# Substitutions in a nanobody directed at holo-[acyl-carrier-protein] synthase

The target was holo-[acyl-carrier-protein] synthase from Burkholderiales.

Target sequence: MMIYPAKPAGIAGIGVDLLRLDRIERVYARYGEKFVHRILGPQEINKFRLRSQRDPQRGIRFLATRFAAKEAFSKAIGLGMHSPMTWSRMQTLNEPGGKPCVQLSEPLASWYAERFGKAHISVTDETDTVAAFVVVEALDLAPKNLTEANL

Starting nanobody, numbered sequentially along the chain: EVQLLESGGGEVQPGGSLRLSCAASGFTFSDNAMSWYRQAPGKQREWVSYISSGGRTKYAESVKGRFTISRDNAKNTLYLQMSSLRAEDTAVYYCAKTVLIVTSTSVRWTAEVWGQGTLVTVKP

This is the structural model for those sequences.
């Protein structure tokens, strides 16, 4: 008997954001740490600090990449920056081994988990611009149990 | 700063019951998913139970029907009611503030912050 594969998850949303670095520089120059804490989550703030100690421009570039990623993600999930989406509730981090991941906090995390599945994120930058692309998959409704023990 | 303080551990006979508590501070408790984990001596930490911000619950297979997770948002407190305790339930139990990790290959809940733990010992 031939075994058919499970139905693949479809695309549920896409978001793109393109921004100029000098926009982020101007807002940071005006608001400083207040802006950083509004946009970045706690683990991203730690990374921002490390990048900034080496080179302040590397810190600004990091901040811009995370701003763009959060904007693209907000569009991909269909909310923009409206509740339950806020800047700091979505962090772009790395797992052990360097794999990119999205960490979501509540109430966004529960809202997301009921509606979407896997997410694909790519960020690139040039001398004066940053682009971020996000694709979110539909929630997998296959009868297979995809829950790990820690779910 | 986020703090999680577990209490209620102790020694109990097989078949007995205990209620664990976790006092939470430093974040909006009612807006967050919470979990219990445990670590037996010489073993890896394992997930026990989960409760969403909205009160939806899940349990590891080894504890279903015996353990009940609950929350009191007015008191910023997470609970684990343990019944029909067995020797294999002996472990340090940890309260955890949980977050969702989403990648291109998986979606999973994981602990962002841990408590100090409370020891549960089931003795014959």
């Amino acid at each position: 008997m031939m075994i058919y594969p499970a139905k693949p998850a479809g695309i549920a949303g896409i978001g793109v954001d393109l921004l100029r670095l000098d926009r982020i520089e101007r807002v940071y120059a005006r608001y400083g740490e207040k802006f950083v804490h509004r946009i970045l989550g706690p683990q991203e703030i730690n990374k921002f600090r490390l990048r900034s100690q080496r080179d302040p421009q590397r810190g600004i570039r990091f901040l811009a990449t995370r701003f763009a990623a959060k904007e693209a993600f907000s569009k991909a999930i269909g909310l923009g920056m409206h509740s339950p989406m806020t800047w700091s509730r979505m962090q772009t981090l790395n797992e052990p081994g360097g794999k990119p991941c999205v960490q979501l906090s509540e109430p966004l995390a529960s809202w997301y988990a009921e509606r979407f599945g896997k997410a694909h994120i790519s960020v690139t930058d040039e001398t004066d611009t940053v682009a971020a692309f996000v694709v979110v998959e539909a929630l997998d409704l296959a009868p297979k149990n995809l829950t790990e023990a820690n779910l | 700063e986020v703090q999680l303080l577990e209490s209620g551990g102790g020694e109990v006979q097989p078949g007995g019951s205990l209620r664990l508590s976790c006092a939470a501070s430093g974040f909006t408790f009612s807006d967050n998913a919470m979990s219990w984990y445990r670590q037996a001596p010489g073993k890896q930490r394992e997930w026990v139970s989960y409760i969403s911000s909205g009160g939806r619950t899940k349990y590891a297979e080894s504890v279903k029907g015996r353990f009940t997770i609950s929350r009191d948002n007015a008191k910023n407190t997470l609970y684990l009611q343990m019944s029909s305790l067995r020797a294999e339930d002996t472990a340090v139990y940890y309260c955890a503030k949980t977050v969702l990790i989403v990648t291109s290959t998986s979606v999973r809940w994981t602990a962002e912050v841990w408590g100090q733990g409370t020891l549960v010992t089931v003795k014959p």

All structures and outcomes described here were computed predictions, and none was measured experimentally.

## 1. Positions 53, 101 and 105

The first step changed the binder's S to R at position 53, I to L at position 101 and T to L at position 105, leaving predicted affinity essentially unchanged. In CDR2, position 53 stopped packing against target E106. In CDR3, L101 only grazed target C101 and Q103, and position 105 lost its hydrogen bond to target K99. New packing by binder V99 and T103 may have compensated. The starting design remained the current lead.

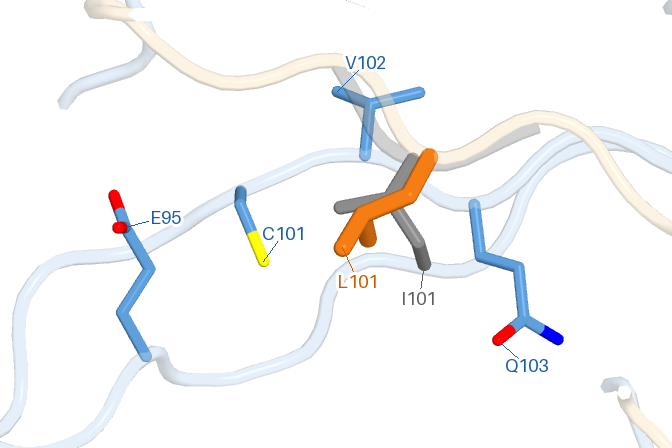
I to L at position 101, with the old side chain in gray, the new in orange, and target E95, C101, V102 and Q103 in blue. These views use one predicted model apiece and draw its polar contacts as dashes; the discussion ignores those that don't recur across predictions.

## 2. Position 108

Substituting R to P at position 108 of CDR3 was computed to be unfavorable. The arginine's salt bridge to target E95 disappeared, as did the hydrogen bond from binder T105 to target K99. Proline made no lasting contact, and its constrained backbone may have mattered as much as the lost charge.

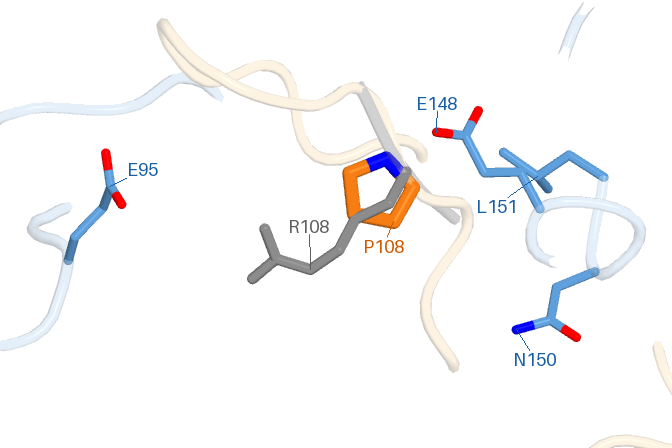
R to P at position 108, with target E95, E148, N150 and L151.

## 3. Positions 32 and 109

With N to K at position 32 and W to M at position 109, predicted affinity fell. The CDR1 lysine gained packing against target E106. In CDR3, tryptophan had covered target helix residues A109 and S110 as well as loop residue L151, whereas methionine reached only the last. A narrow side chain probably replaced the broad ring poorly, although neither substitution was tested alone.

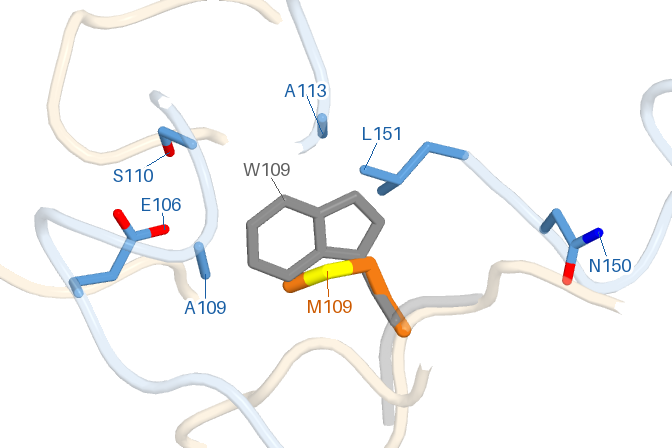
W to M at position 109, with target A109, S110, A113 and L151.

## 4. Positions 105 and 111

A design carrying T to R at position 105 and A to P at position 111 ranked better and became the current lead. Threonine had hydrogen-bonded to target K99; arginine instead formed a salt bridge with target strand residue E95, despite lying near the positive charge of K99. Binder position 111 had no stable contact before or after. Either the new charge pair or a stiffer CDR3 could have contributed.

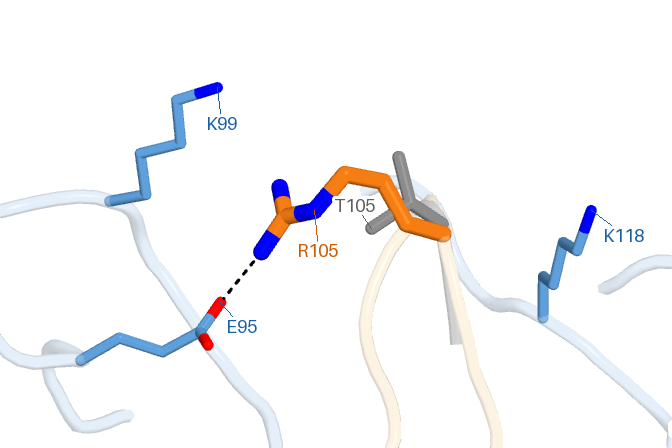
T to R at position 105, with target E95, K99 and K118.

## 5. Positions 101 and 108

Predicted affinity fell sharply after I to P at position 101 and R to Y at position 108. In the current lead, isoleucine rested against target strand residues C101 and Q103, while R108 only brushed target N150. The variant could not be placed reliably, so its contacts were unknown. Proline plausibly distorted the stretch of CDR3 that paired with the target backbone.

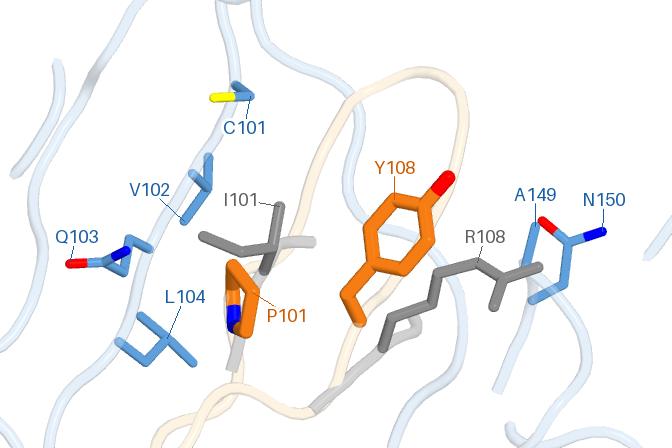
I to P at position 101 and R to Y at position 108, with target C101, Q103, A149 and N150.

## 6. Positions 50, 103 and 109

This step combined Y to N at position 50, T to F at position 103 and W to Y at position 109, and ranked far worse. Position 50 in CDR2 lost its hydrogen bond to target E106, and Y109 left the target helix for loop residue L146. F103 kept the backbone bond to target A119 and also leaned on target E95, whose salt bridge with binder R105 broke. No single loss could be assigned the blame.

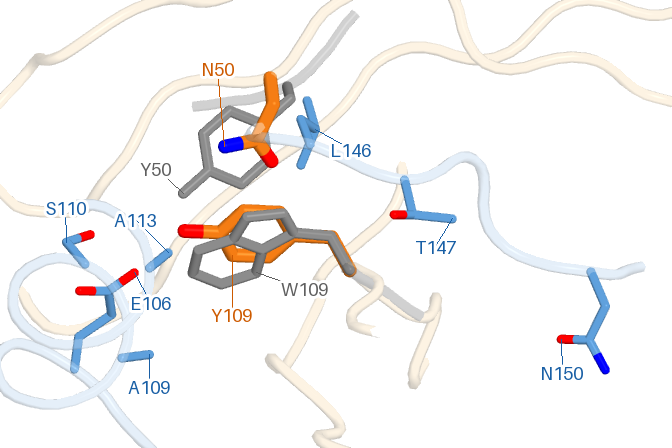
W to Y at position 109 and Y to N at position 50, with target E106, A109, S110 and L146.

## 7. Position 100

The single substitution of L to V at position 100 was expected to reduce affinity greatly. This CDR3 leucine had packed among target L104, A109 and A113, where a strand met a helix. Valine preserved the backbone hydrogen bond to target L104 but packed only against A109. Hydrophobicity alone thus seemed insufficient without leucine's reach.

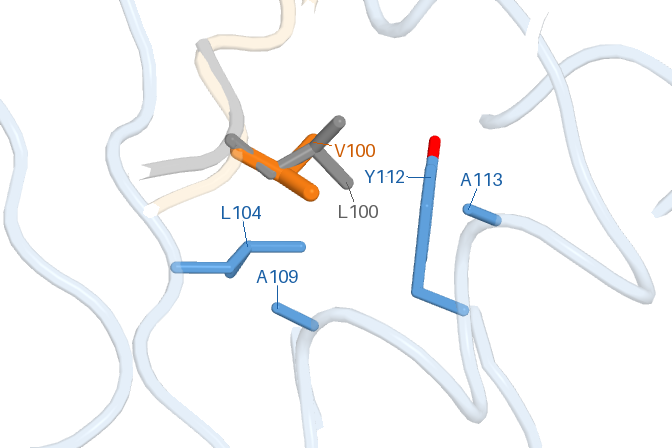
L to V at position 100, with target L104, A109, Y112 and A113.

## 8. Positions 100, 102 and 103

Together, L to W at position 100, V to Y at position 102 and T to D at position 103 were computed to be highly unfavorable. Each original residue had combined backbone pairing with close packing, the valine against target Y112, K118 and A119. No dependable arrangement emerged for the variant. Crowding by the aromatic rings and the cost of burying an aspartate were both possible causes.

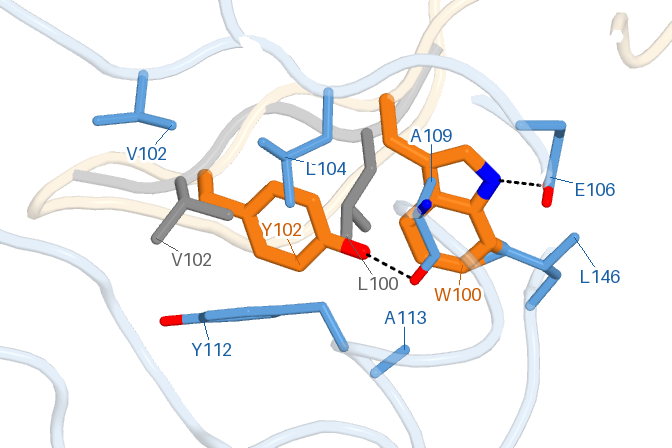
L to W at position 100 and V to Y at position 102, with target V102, L104, A109, Y112 and A113.

## 9. Position 100

Changing L to K at position 100 made predicted affinity fall steeply. The modelled complex became too uncertain to show what replaced leucine's contacts with target L104, A109 and A113. Lysine had the length that valine lacked, but its charge was probably ill suited to this nonpolar patch.

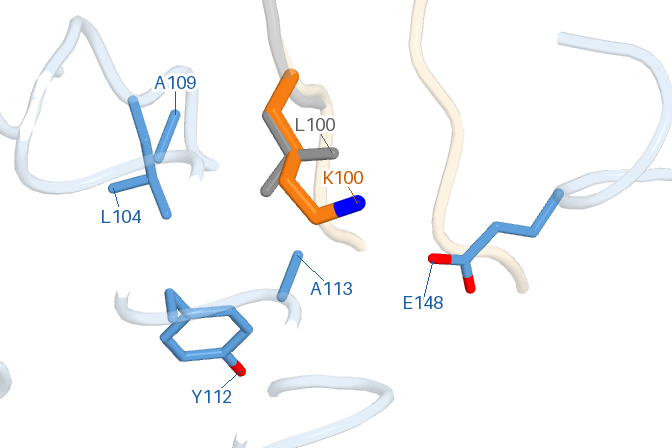
L to K at position 100, with target L104, A109, Y112 and A113.

## 10. Position 53

Tested alone, S to R at position 53 ranked worse than the current lead. Serine had sat against target E106, whereas arginine lay against target S110 and formed no salt bridge. Binder E112 also lost its hydrogen bonds to target Q43 and Q103, suggesting a wider shift. In step 1, the different background or accompanying substitutions may have hidden this cost.

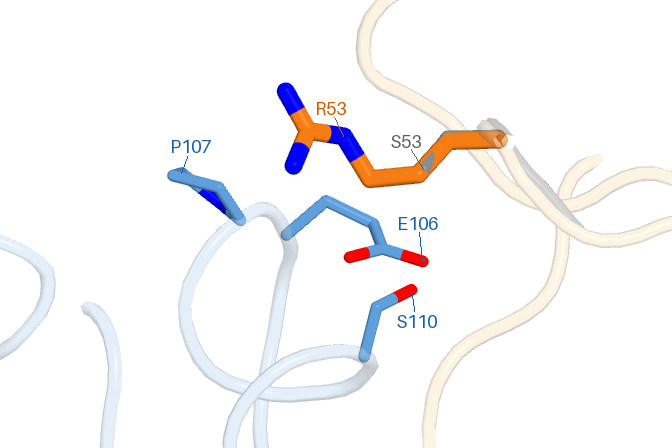
S to R at position 53, with the old binder superposed on the new pose beside target E106, P107 and S110.

## 11. Positions 32, 56 and 109

The combination of N to D at position 32, R to D at position 56 and W to Y at position 109 was expected to reduce affinity. Charge reversal at position 56 removed CDR2's salt bridge to target E114, and D32 placed an acid near target E106. Tyrosine again exchanged the target helix for L146. Added negative charge probably suited this acidic region poorly, though its effect could not be separated from the loss of tryptophan.

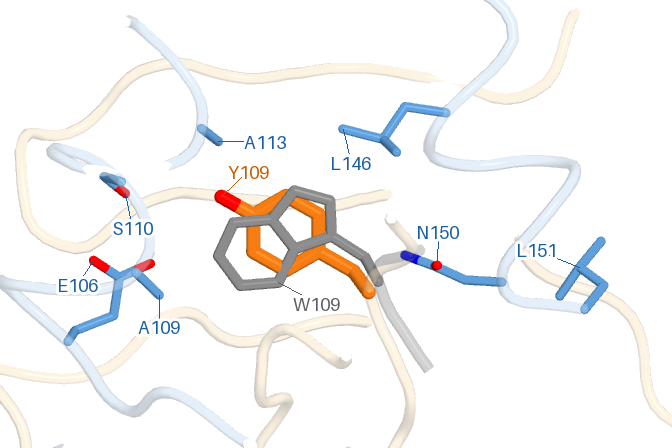
W to Y at position 109, with target E106, A109, S110, L146 and L151.

## 12. Positions 106 and 109

After S to G at position 106 and W to P at position 109, the design ranked far worse. Position 106 stayed at the edge of target K118, but proline retained none of tryptophan's packing. Binder A33 and S53 traded packing for hydrogen bonds involving the backbone, and R56 lost its salt bridge to target E114. Removing the ring and altering CDR3's flexibility may both have unsettled the neighboring loops.

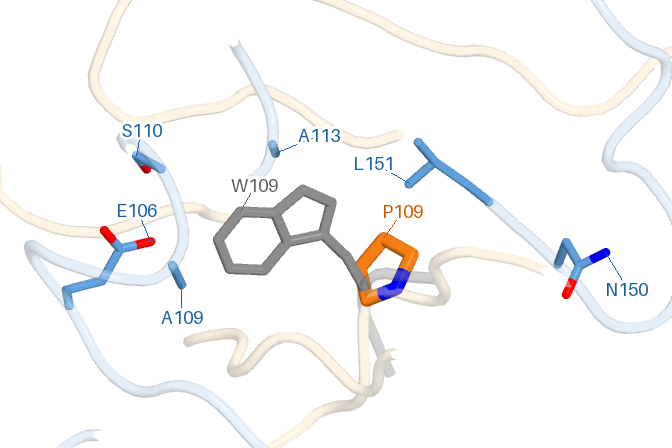
W to P at position 109, with target E106, A109, S110 and L151.

## 13. Position 105

Exchanging R to K at position 105 made no appreciable difference to predicted affinity, and the current lead kept arginine. Lysine remained near target K99 but did not form the salt bridge to target E95. That particular bridge therefore appeared dispensable, a reason for caution in crediting it with the gain in step 4.

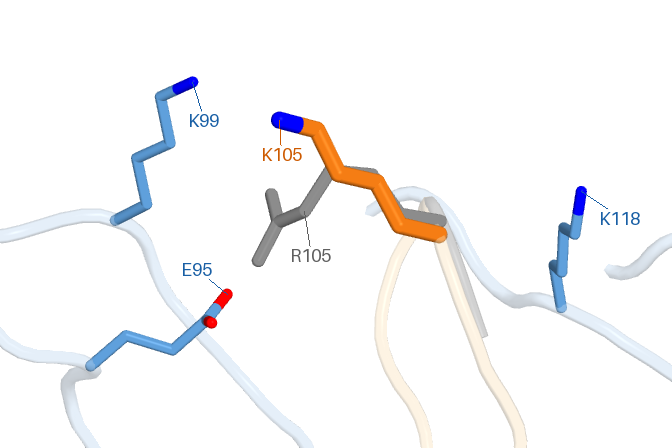
R to K at position 105, with target E95, K99 and K118.

## 14. Positions 31, 105 and 106

Introducing D to P at position 31, R to Y at position 105 and S to T at position 106 was computed to be unfavorable. Tyrosine replaced the salt bridge to target E95 with a hydrogen bond and lay against target K99, while positions 31 and 106 remained peripheral. These contacts did not clearly explain the decline.

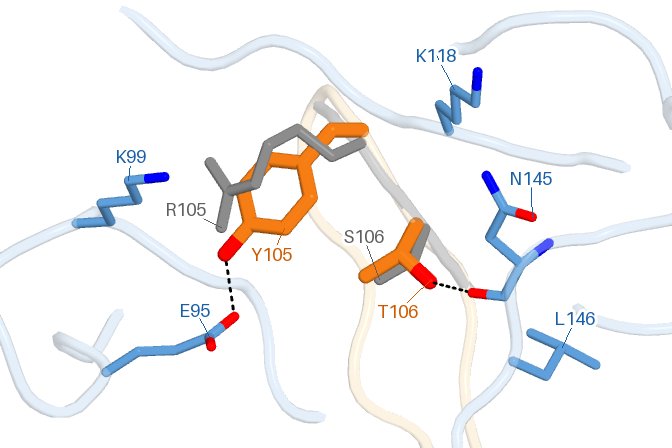
R to Y at position 105 and S to T at position 106, with target E95, K99 and K118.

## 15. Positions 31 and 53

Predicted affinity fell with D to H at position 31 and S to N at position 53. Histidine made only glancing contacts, and asparagine kept serine's packing against target E106 while extending it to P107. The broader contact brought no net benefit, and the cause of the loss was not evident.

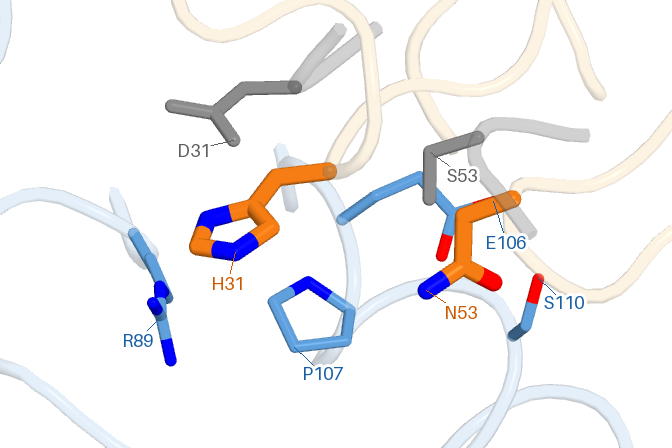
D to H at position 31 and S to N at position 53, with target R89, E106, P107 and S110.

## 16. Positions 54 and 109

The variant with G to T at position 54 and W to R at position 109 ranked worse. Position 54 had no consistent target contact in either form. Arginine gained a salt bridge to target E106 but gave up tryptophan's packing, and binder R105 lost its bridge to target E95. The new charge pair apparently could not offset these losses, although replacing glycine might also have strained CDR2.

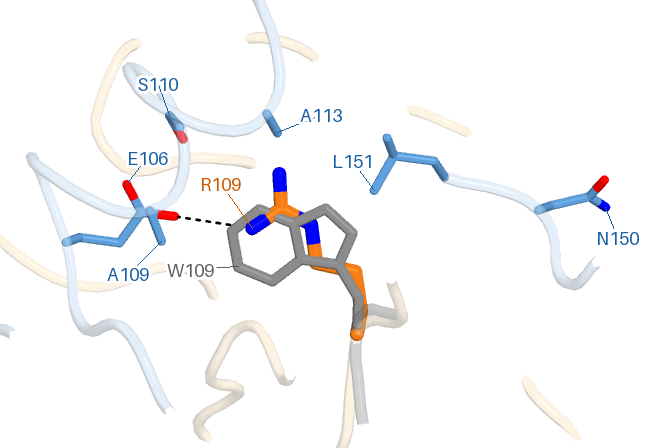
W to R at position 109, with target E106, A109, S110 and L151.

## 17. Position 50

The substitution of Y to R at position 50 was expected to enhance affinity and was carried into the current lead. Tyrosine's hydrogen bond to target E106 gave way to a salt bridge with E148 in the target's C-terminal tail. Binder framework residues Y37 and R45 gained hydrogen bonds to the backbone of target A149 and L151, respectively, and binder W109 packed against target E148. The positive charge seemed to secure the acidic tail against the nanobody.

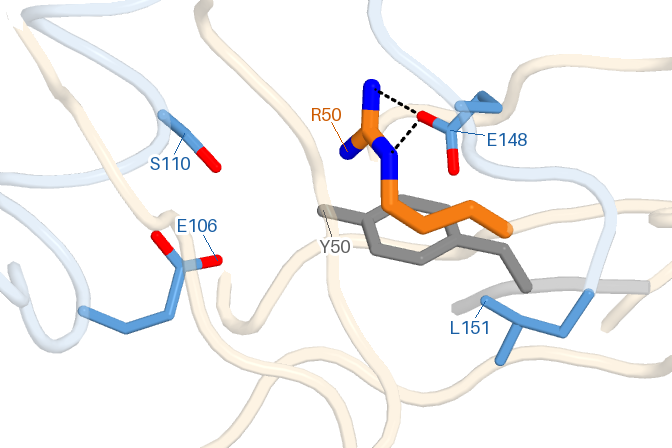
Y to R at position 50, with target E106, S110, E148 and L151.

## 18. Positions 29, 104 and 108

With F to I at position 29, S to Q at position 104 and R to S at position 108, predicted affinity rose, and all three were retained. Glutamine kept serine's backbone bond to target A119 and its packing against target H120. Position 29 made no persistent target contact, and position 108 only skimmed the target's tail. The contacts left this gain unexplained.

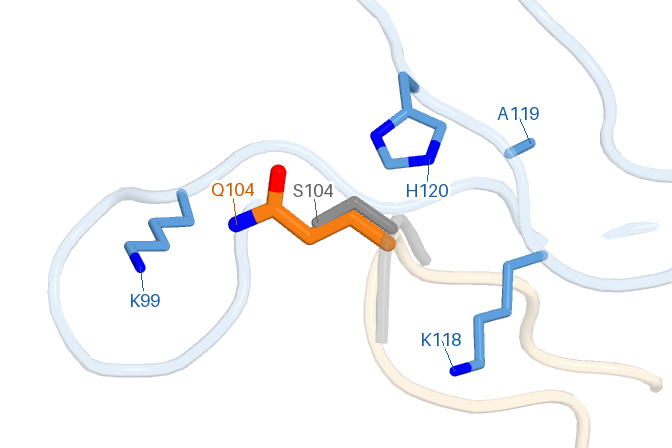
S to Q at position 104, with target K99, K118, A119 and H120.

## The resulting design and the target's preferences

The design from step 18 was the best overall, ranking far better than the start with a confidently predicted interface. It carried the new residues I29, R50, Q104, R105, S108 and P111.

Final sequence: EVQLLESGGGEVQPGGSLRLSCAASGFTISDNAMSWYRQAPGKQREWVSRISSGGRTKYAESVKGRFTISRDNAKNTLYLQMSSLRAEDTAVYYCAKTVLIVTQRSVSWTPEVWGQGTLVTVKP

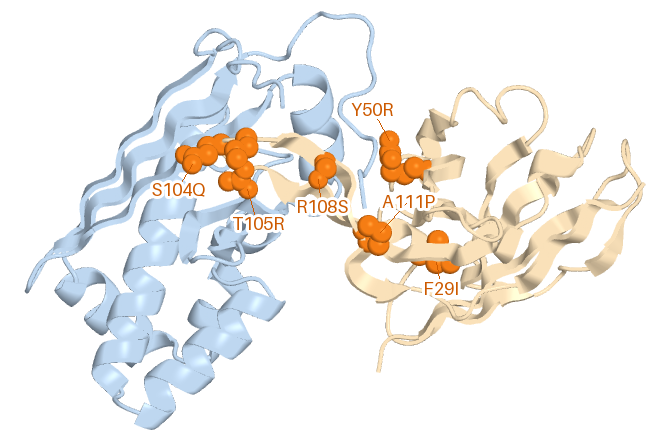
The final complex, with the target in pale blue, the binder in pale orange and side chains differing from the start as orange spheres.

The predictions favored an extended CDR3 in which binder positions 100 and 102 paired with the backbone of target L104 and V102, and positions 103 and 104 with that of target A119. Leucine at position 100 was the clearest side-chain preference, fitting between the target's strand and helix. The best designs also kept the β-branched I101, V102 and T103, and the broad ring of W109 against the helix. Every design lacking that tryptophan ranked worse, although each carried other substitutions too.

Around this core, the predictions favored basic binder residues facing target acids: R56 near E114, arginine or lysine at position 105 near E95, and arginine at position 50. The R50 salt bridge was not evident in the final model, but the target's tail still lay against framework residues Y37, R45, W47 and W114. A small serine at binder position 53 suited target E106, and binder E112 hydrogen-bonded to target Q43 and Q103.

The predictions disfavored a shorter or positively charged side chain at binder position 100, proline at position 108 and, on its own, arginine at position 53. Combined substitutions also argued, less directly, against proline at positions 101 and 109, bulky aromatics at positions 100, 102 and 103, and acids facing target E106 and E114.